The target was a DUF1033 family protein from Streptococcus: MYQVVELYGAFEPWWFLDDWKDDIIKVQHYDTFDEAMSAFKKQWTHLRVSHPFYKSRASLLAAFWDTKHQTWCDDCEESLQEYHSLALLKNWEELPEDEHQQQFERRNDPVRPLSACQLKKIG

The starting design was a 67-residue minibinder: PSLEELMSILNALMQFMSDKAFDQVMQILDEAEEENGDGTFSAAVLEELIEILEEEFEAEQEEESQQ

A model of the two together, with the target as the first chain:
Amino acid sequence: MYQVVELYGAFEPWWFLDDWKDDIIKVQHYDTFDEAMSAFKKQWTHLRVSHPFYKSRASLLAAFWDTKHQTWCDDCEESLQEYHSLALLKNWEELPEDEHQQQFERRNDPVRPLSACQLKKIG
Amino acid sequence: PSLEELMSILNALMQFMSDKAFDQVMQILDEAEEENGDGTFSAAVLEELIEILEEEFEAEQEEESQQ
Repeated sequence: MYQVVELYGAFEPWWFLDDWKDDIIKVQHYDTFDEAMSAFKKQWTHLRVSHPFYKSRASLLAAFWDTKHQTWCDDCEESLQEYHSLALLKNWEELPEDEHQQQFERRNDPVRPLSACQLKKIG
Repeated sequence: PSLEELMSILNALMQFMSDKAFDQVMQILDEAEEENGDGTFSAAVLEELIEILEEEFEAEQEEESQQ
């Protein structure tokens, strides 16, 4: 059982923080990898053309964003980047390596340091 | 047509994207990234993507008509 999951929030999908499902905005369920992969490609392409920046991983975890979409965090005393994210999961877990797709290991932004707020939550 | 109209057409065609079409789309996006410093895509790029997906849509209609 596979899930194609859309998320919106201040953290990229690959961190899997304790409350990560609170960011979920849409879930679609598929019986086979091929069905899930087809749906993922369609939504990935839509998000890629709709956002100027992205980072995507072979594990089929991707984040898309626009620098104009940030939210001020009083507790952090900084602006947090909002991410529209996409994940293809197997039984609600990260895909095993034999299902990773290298063509999705790609990005168009420079490496960014984590914010102080993100570091506290991650770690 | 405006960039907004091109994006609307592209979104409507996305459901017809095959795996073969996806490979072509990825190649076009890779080439466009070299030209685009702010991450946006030109109308010419969007029209090229639409052309690929329209061919997929038309091919599916022809297959259905021949059955």

The site centered on a helical stretch of the target, where W44, T45, H46 and V49 offered surface for packing beside positively charged K41, K42 and R48. Target residues S50 to Y54, F104, R106 and N108 extended it. The binder met this surface with its first two helices and neighboring loops.

All structures and outcomes here were computed, and none was measured in an assay. Each variant was built on the best design so far, the incumbent, and compared with it.

The first change was V25P, in binder helix 2, where valine only grazed target T45. This variant fell far short of the incumbent in predicted binding and was dropped. It could not be placed confidently on the target, probably because proline, lacking a backbone amide hydrogen, disrupted a helix that carried much of the interface.

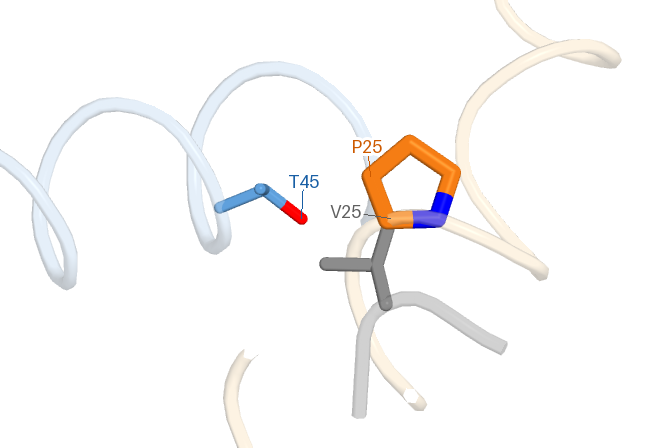
V25P is shown near target T45, with the old side chain gray, the new one orange and the target residue blue. Dashes in these pictures mark polar contacts in a single prediction; the discussion ignores those that don't recur across predictions.

M14I altered a helix 1 methionine that lay against target T45 and H46. With this change, predicted binding appeared enhanced, and the variant became the incumbent. I14 rested on target K42 and T45, while binder M17 lost touch with target K41. The stiffer, branched isoleucine may have fitted this surface while giving up less freedom than methionine.

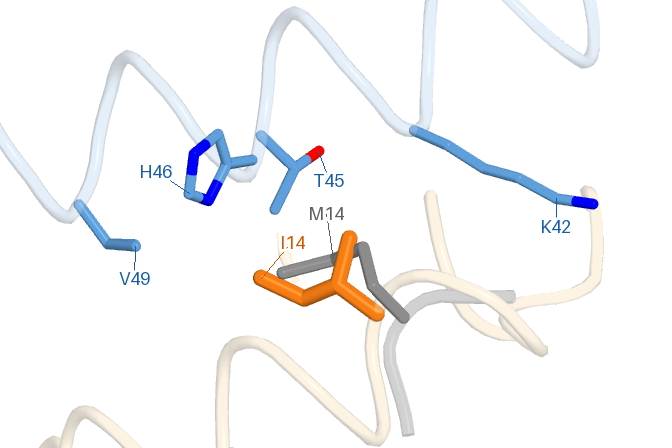
M14I is shown with target K42, T45, H46 and V49.

M7L replaced another helix 1 methionine, which touched target V49 and S50. Predicted binding stayed about level, and M7 was kept. Leucine reached V49 but not S50, suggesting that the S50 contact contributed little.

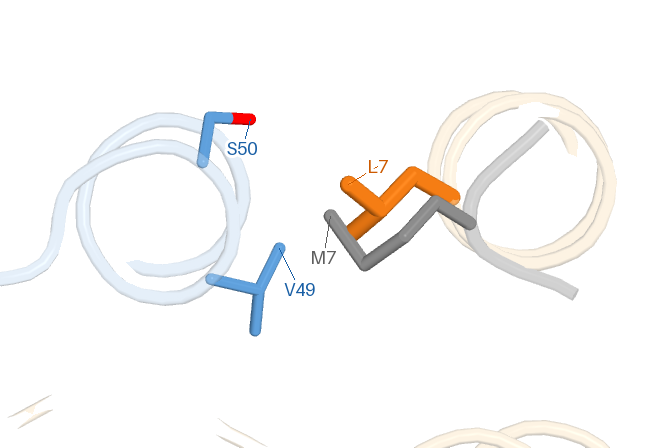
M7L is shown beside target V49 and S50.

Q15D introduced an acid in helix 1, where glutamine had a backbone hydrogen bond with target K42. The change made the binder hold less tightly in the prediction and was set aside. D15 formed a salt bridge with K42 and a hydrogen bond with target S38, but the binder shifted. Although helix 1 found other contacts, its L10 left target V49 and its N11 lost both packing and hydrogen bonding with target H46. Those losses plausibly outweighed the new charge pair.

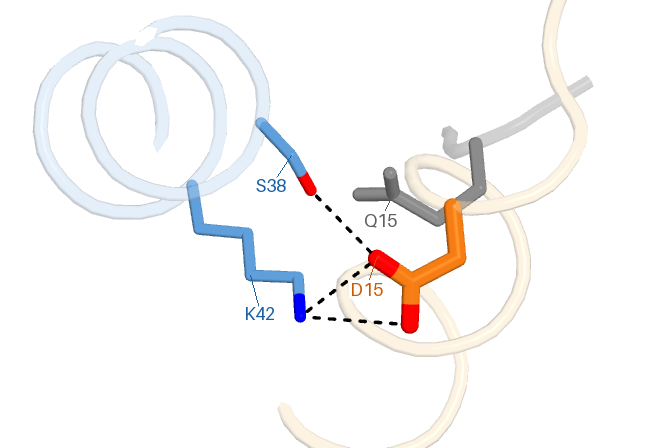
Q15D is shown with target S38 and K42, the old binder superimposed on the new pose.

G39D added a side chain to a loop glycine that skimmed target R48, H51, P52 and N108. The variant roughly matched the incumbent in computed binding and was not adopted. Aspartate found no lasting partner, so those faint contacts were probably worth little in this design.

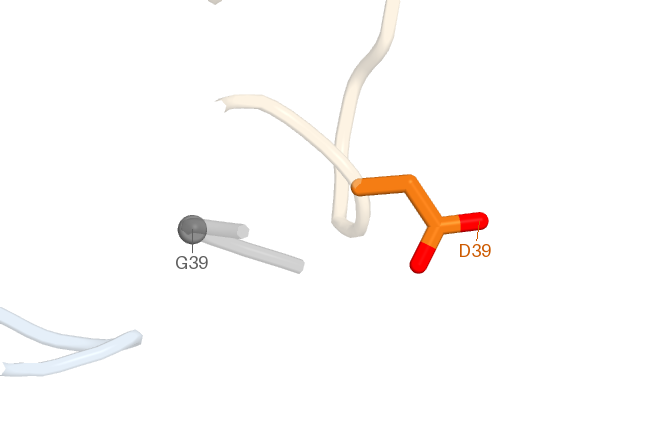
G39D is shown with the old binder superimposed on the new pose and no target residue near enough to draw.

D38P changed the adjacent loop residue, which brushed target P52 and F53. With proline there, modelled binding appeared stronger, and this variant became the incumbent. P38 settled against target F53 and N108. Binder L29 made contact with target R48 and V49, and binder D30 gained a salt bridge to R48. Meanwhile, binder E33 lost its hydrogen bond to target Y54, and binder F41 left R48. Proline may have helped both by supplying a nonpolar ring and by stiffening the loop.

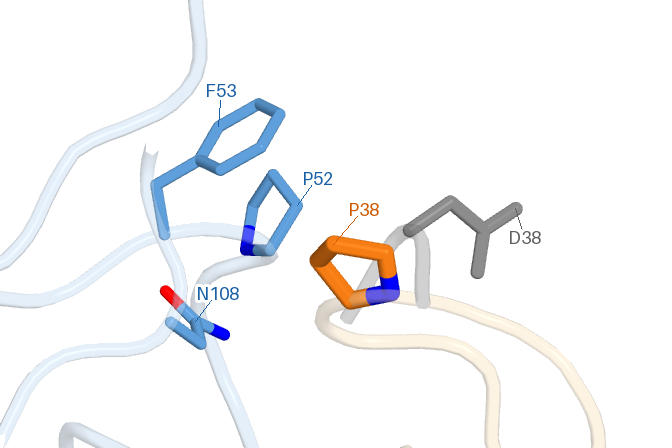
D38P is shown with target P52, F53 and N108.

E33K reversed the charge of a helix 2 glutamate that formed a salt bridge with target R48 and lay hydrogen-bonded against target N108. Predicted binding went down, so E33 stayed. Lysine made no stable contact, and binder L29 and D30 also lost R48, though binder F41 regained it. Repulsion between the lysine and that arginine was a likely cause.

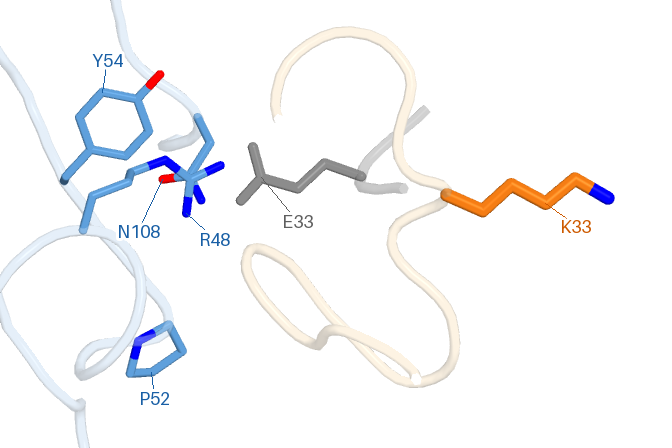
E33K is shown with target R48, P52, Y54 and N108.

L10G, I14V and Q15I came together in helix 1. L10 had touched target V49, I14 had rested on target K42 and T45, and Q15 had its backbone hydrogen bond with K42. Put simply, the trio was predicted to make the binder stick far less tightly, and it was discarded. G10 only grazed the target, V14 moved to target H46, and I15 had no steady partner. Binder L6 took over from M7 at V49, and binder N11 no longer lay against H46. Lost nonpolar bulk and a helix loosened by glycine could explain this, but no single change could be blamed.

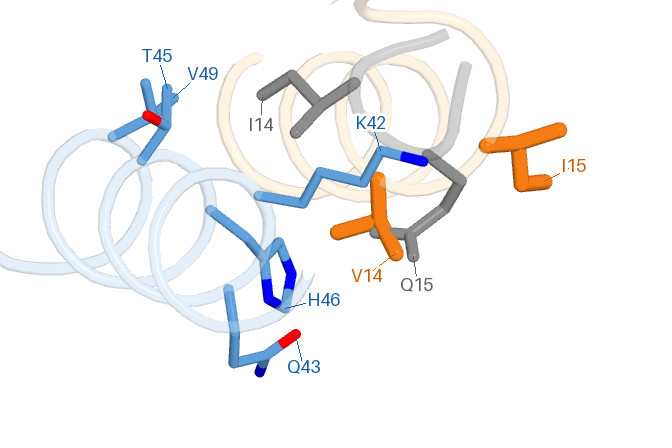
I14V and Q15I are shown with target K42, Q43, T45, H46 and V49.

M7L was tried again, with methionine now touching only target V49. The variant performed about as well as the incumbent in predicted binding and was not kept. Leucine preserved that contact, apparently serving equally well as a nonpolar partner.

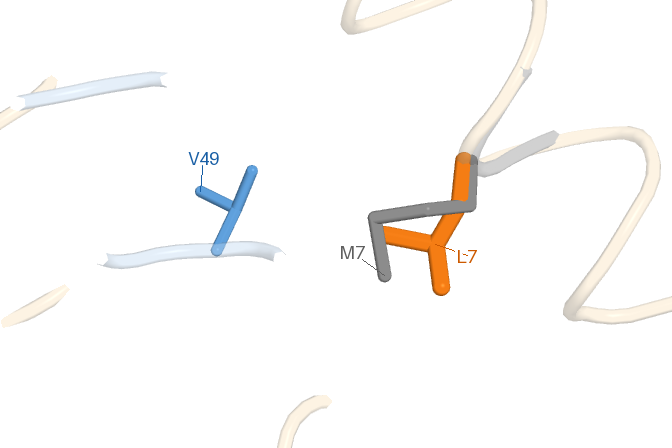
M7L is shown next to target V49.

E64A removed a charge from helix 3, at a position with no persistent target contact. Computed binding appeared essentially unaffected, and the incumbent stood. Alanine made no steady contact either, as expected for a residue outside the interface.

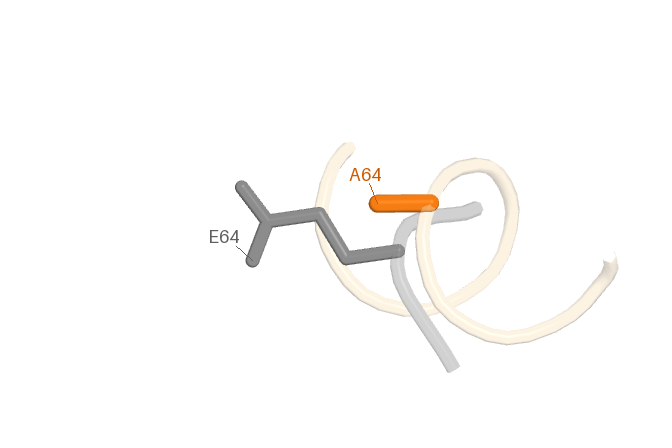
E64A is shown with no target residue close enough to draw.

F22I replaced a helix 2 aromatic ring that nestled against target K41, W44 and F104. Predicted binding fell, and F22 was retained. Isoleucine still reached K41 and F104 but missed W44, suggesting that this partly aromatic patch needed the reach and flat face of the ring.

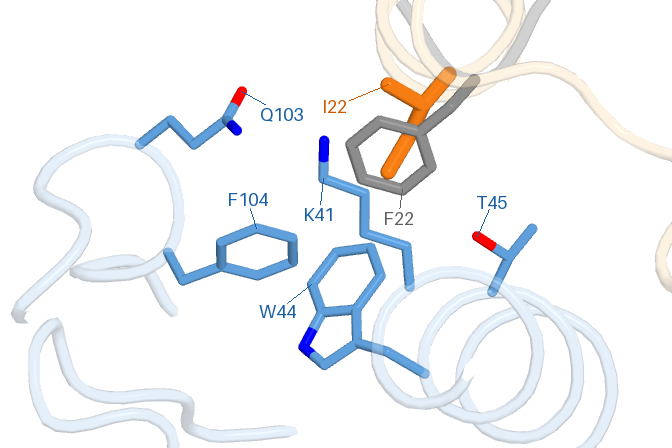
F22I is shown with target K41, W44, T45, Q103 and F104.

Q15D and F16R in helix 1 were combined with F41P in the loop. Q15 had its backbone hydrogen bond with target K42, F16 had no steady partner, and F41 lightly touched target R48 and V49. Together they made the binder stick more tightly in the prediction, and all three entered the incumbent. D15 kept the backbone bond and added a hydrogen bond to target H46, R16 brushed K42, and P41 sat against V49. Binder M7 regained target S50 and binder T40 met target S50 and H51, while binder D30 lost its bridge to R48.

A better-seated loop may have contributed, although the credit could not be divided. Q15D alone had lowered predicted binding in an earlier design, so its effect seemed to depend on the surrounding sequence, or was outweighed here.

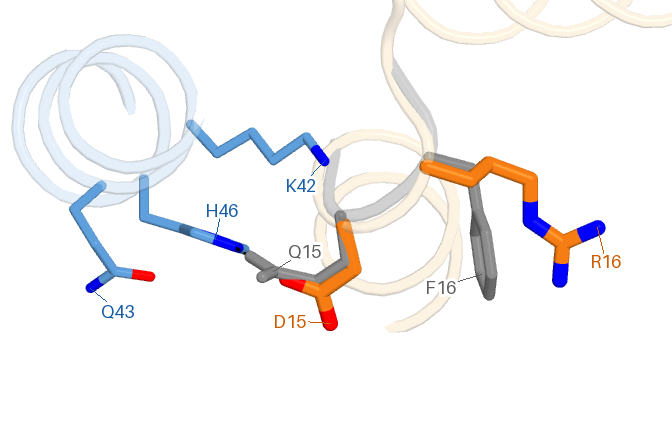
Q15D and F16R are shown with target K42, Q43 and H46.

D15N neutralized the aspartate that was hydrogen-bonded to target K42 and H46. This variant was about even with the incumbent in modelled binding, and D15 remained. Asparagine made the same bonds, implying that the negative charge was dispensable.

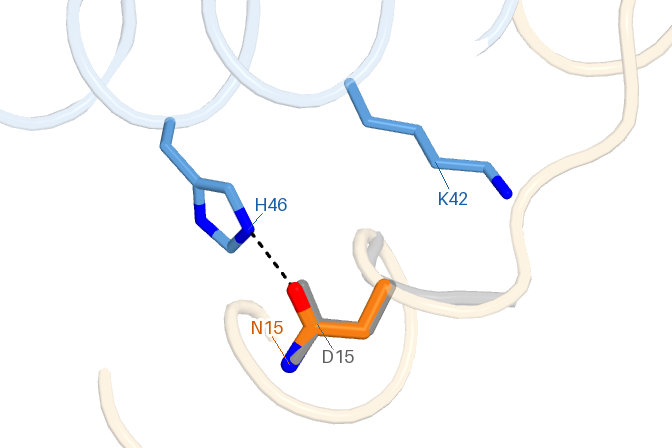
D15N is shown with target K42 and H46.

M7L was then made on this incumbent, whose methionine contacted target V49 and S50. With leucine present, predicted binding appeared little changed, and M7 stayed. L7 only skimmed V49, further suggesting that this position bore little of the load.

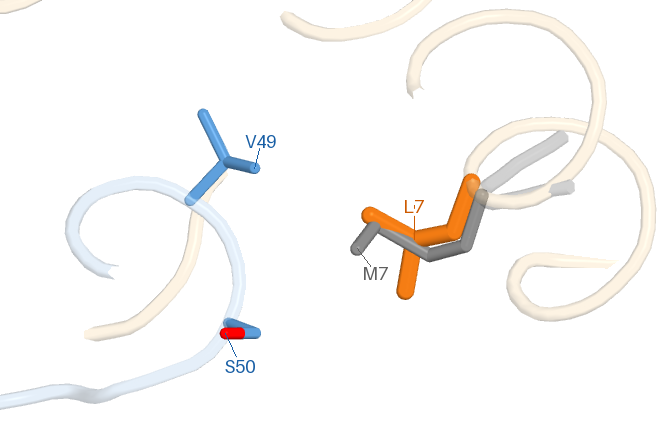
M7L is shown with target V49 and S50.

I14L, M17E and L29T spanned helix 1, the following loop and helix 2. On the target, I14 had covered K42, T45 and H46, M17 had met K42 and T45, and L29 had leaned on V49. Predicted binding dropped steeply, and the variant was rejected. L14 kept only T45, E17 kept only K42, and T29 scarcely reached the target. Binder V25 gained contact with T45, but a hydrogen bond between the backbones of binder G39 and target P52 disappeared. Thinner nonpolar cover over the target helix was a likely cause, though the changes were not tested separately.

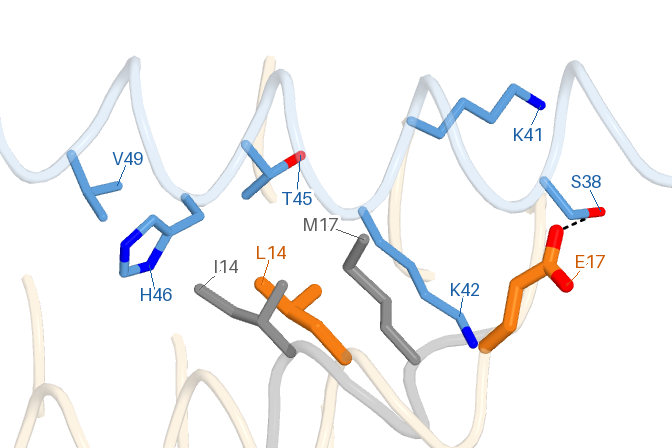
I14L and M17E are shown with target S38, K41, K42, T45, H46 and V49.

T40F enlarged a loop residue lying along target S50, H51 and P52. The binder was predicted to stick much as before, so T40 was kept. Phenylalanine touched the same residues, and its extra bulk apparently added nothing useful.

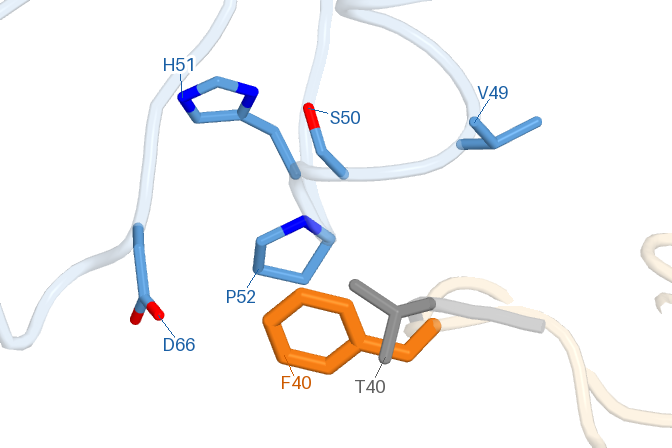
T40F is shown with target V49, S50, H51, P52 and D66.

The best design carried M14I, Q15D, F16R, D38P and F41P, and had a confidently modelled interface and far better predicted binding than the start: PSLEELMSILNALIDRMSDKAFDQVMQILDEAEEENGPGTPSAAVLEELIEILEEEFEAEQEEESQQ

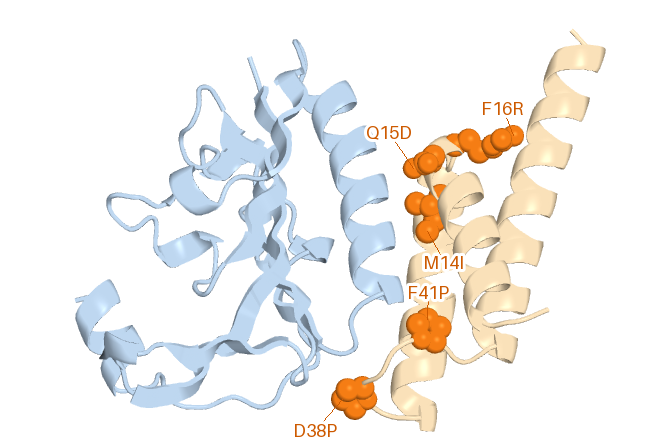
The final complex is shown with the target pale blue, the binder pale orange and the side chains that differ from the start as orange spheres.

Overall, the predictions favored nonpolar cover over the target helix from K41 to V49. On the binder, that meant isoleucine rather than methionine at 14 and an aromatic ring at 22 reaching target W44, supported by L10, M17 and L29, which were changed only in combinations. Around this core, the favored design set acids against target bases: D19 with K41, D30 with R106, and E33 with R48, the only one of these pairs tested directly. Binder N11 and either aspartate or asparagine at 15 supplied hydrogen bonds to target H46.

The predictions also favored a binder loop lying close along target V49 to F53, with proline at 38 and possibly at 41. Binder positions 7, 39, 40 and 64 tolerated the changes tried. The things to avoid were proline within helix 2, a positive charge at 33, loss of the ring at 22, and combinations that made the nonpolar core smaller or more polar.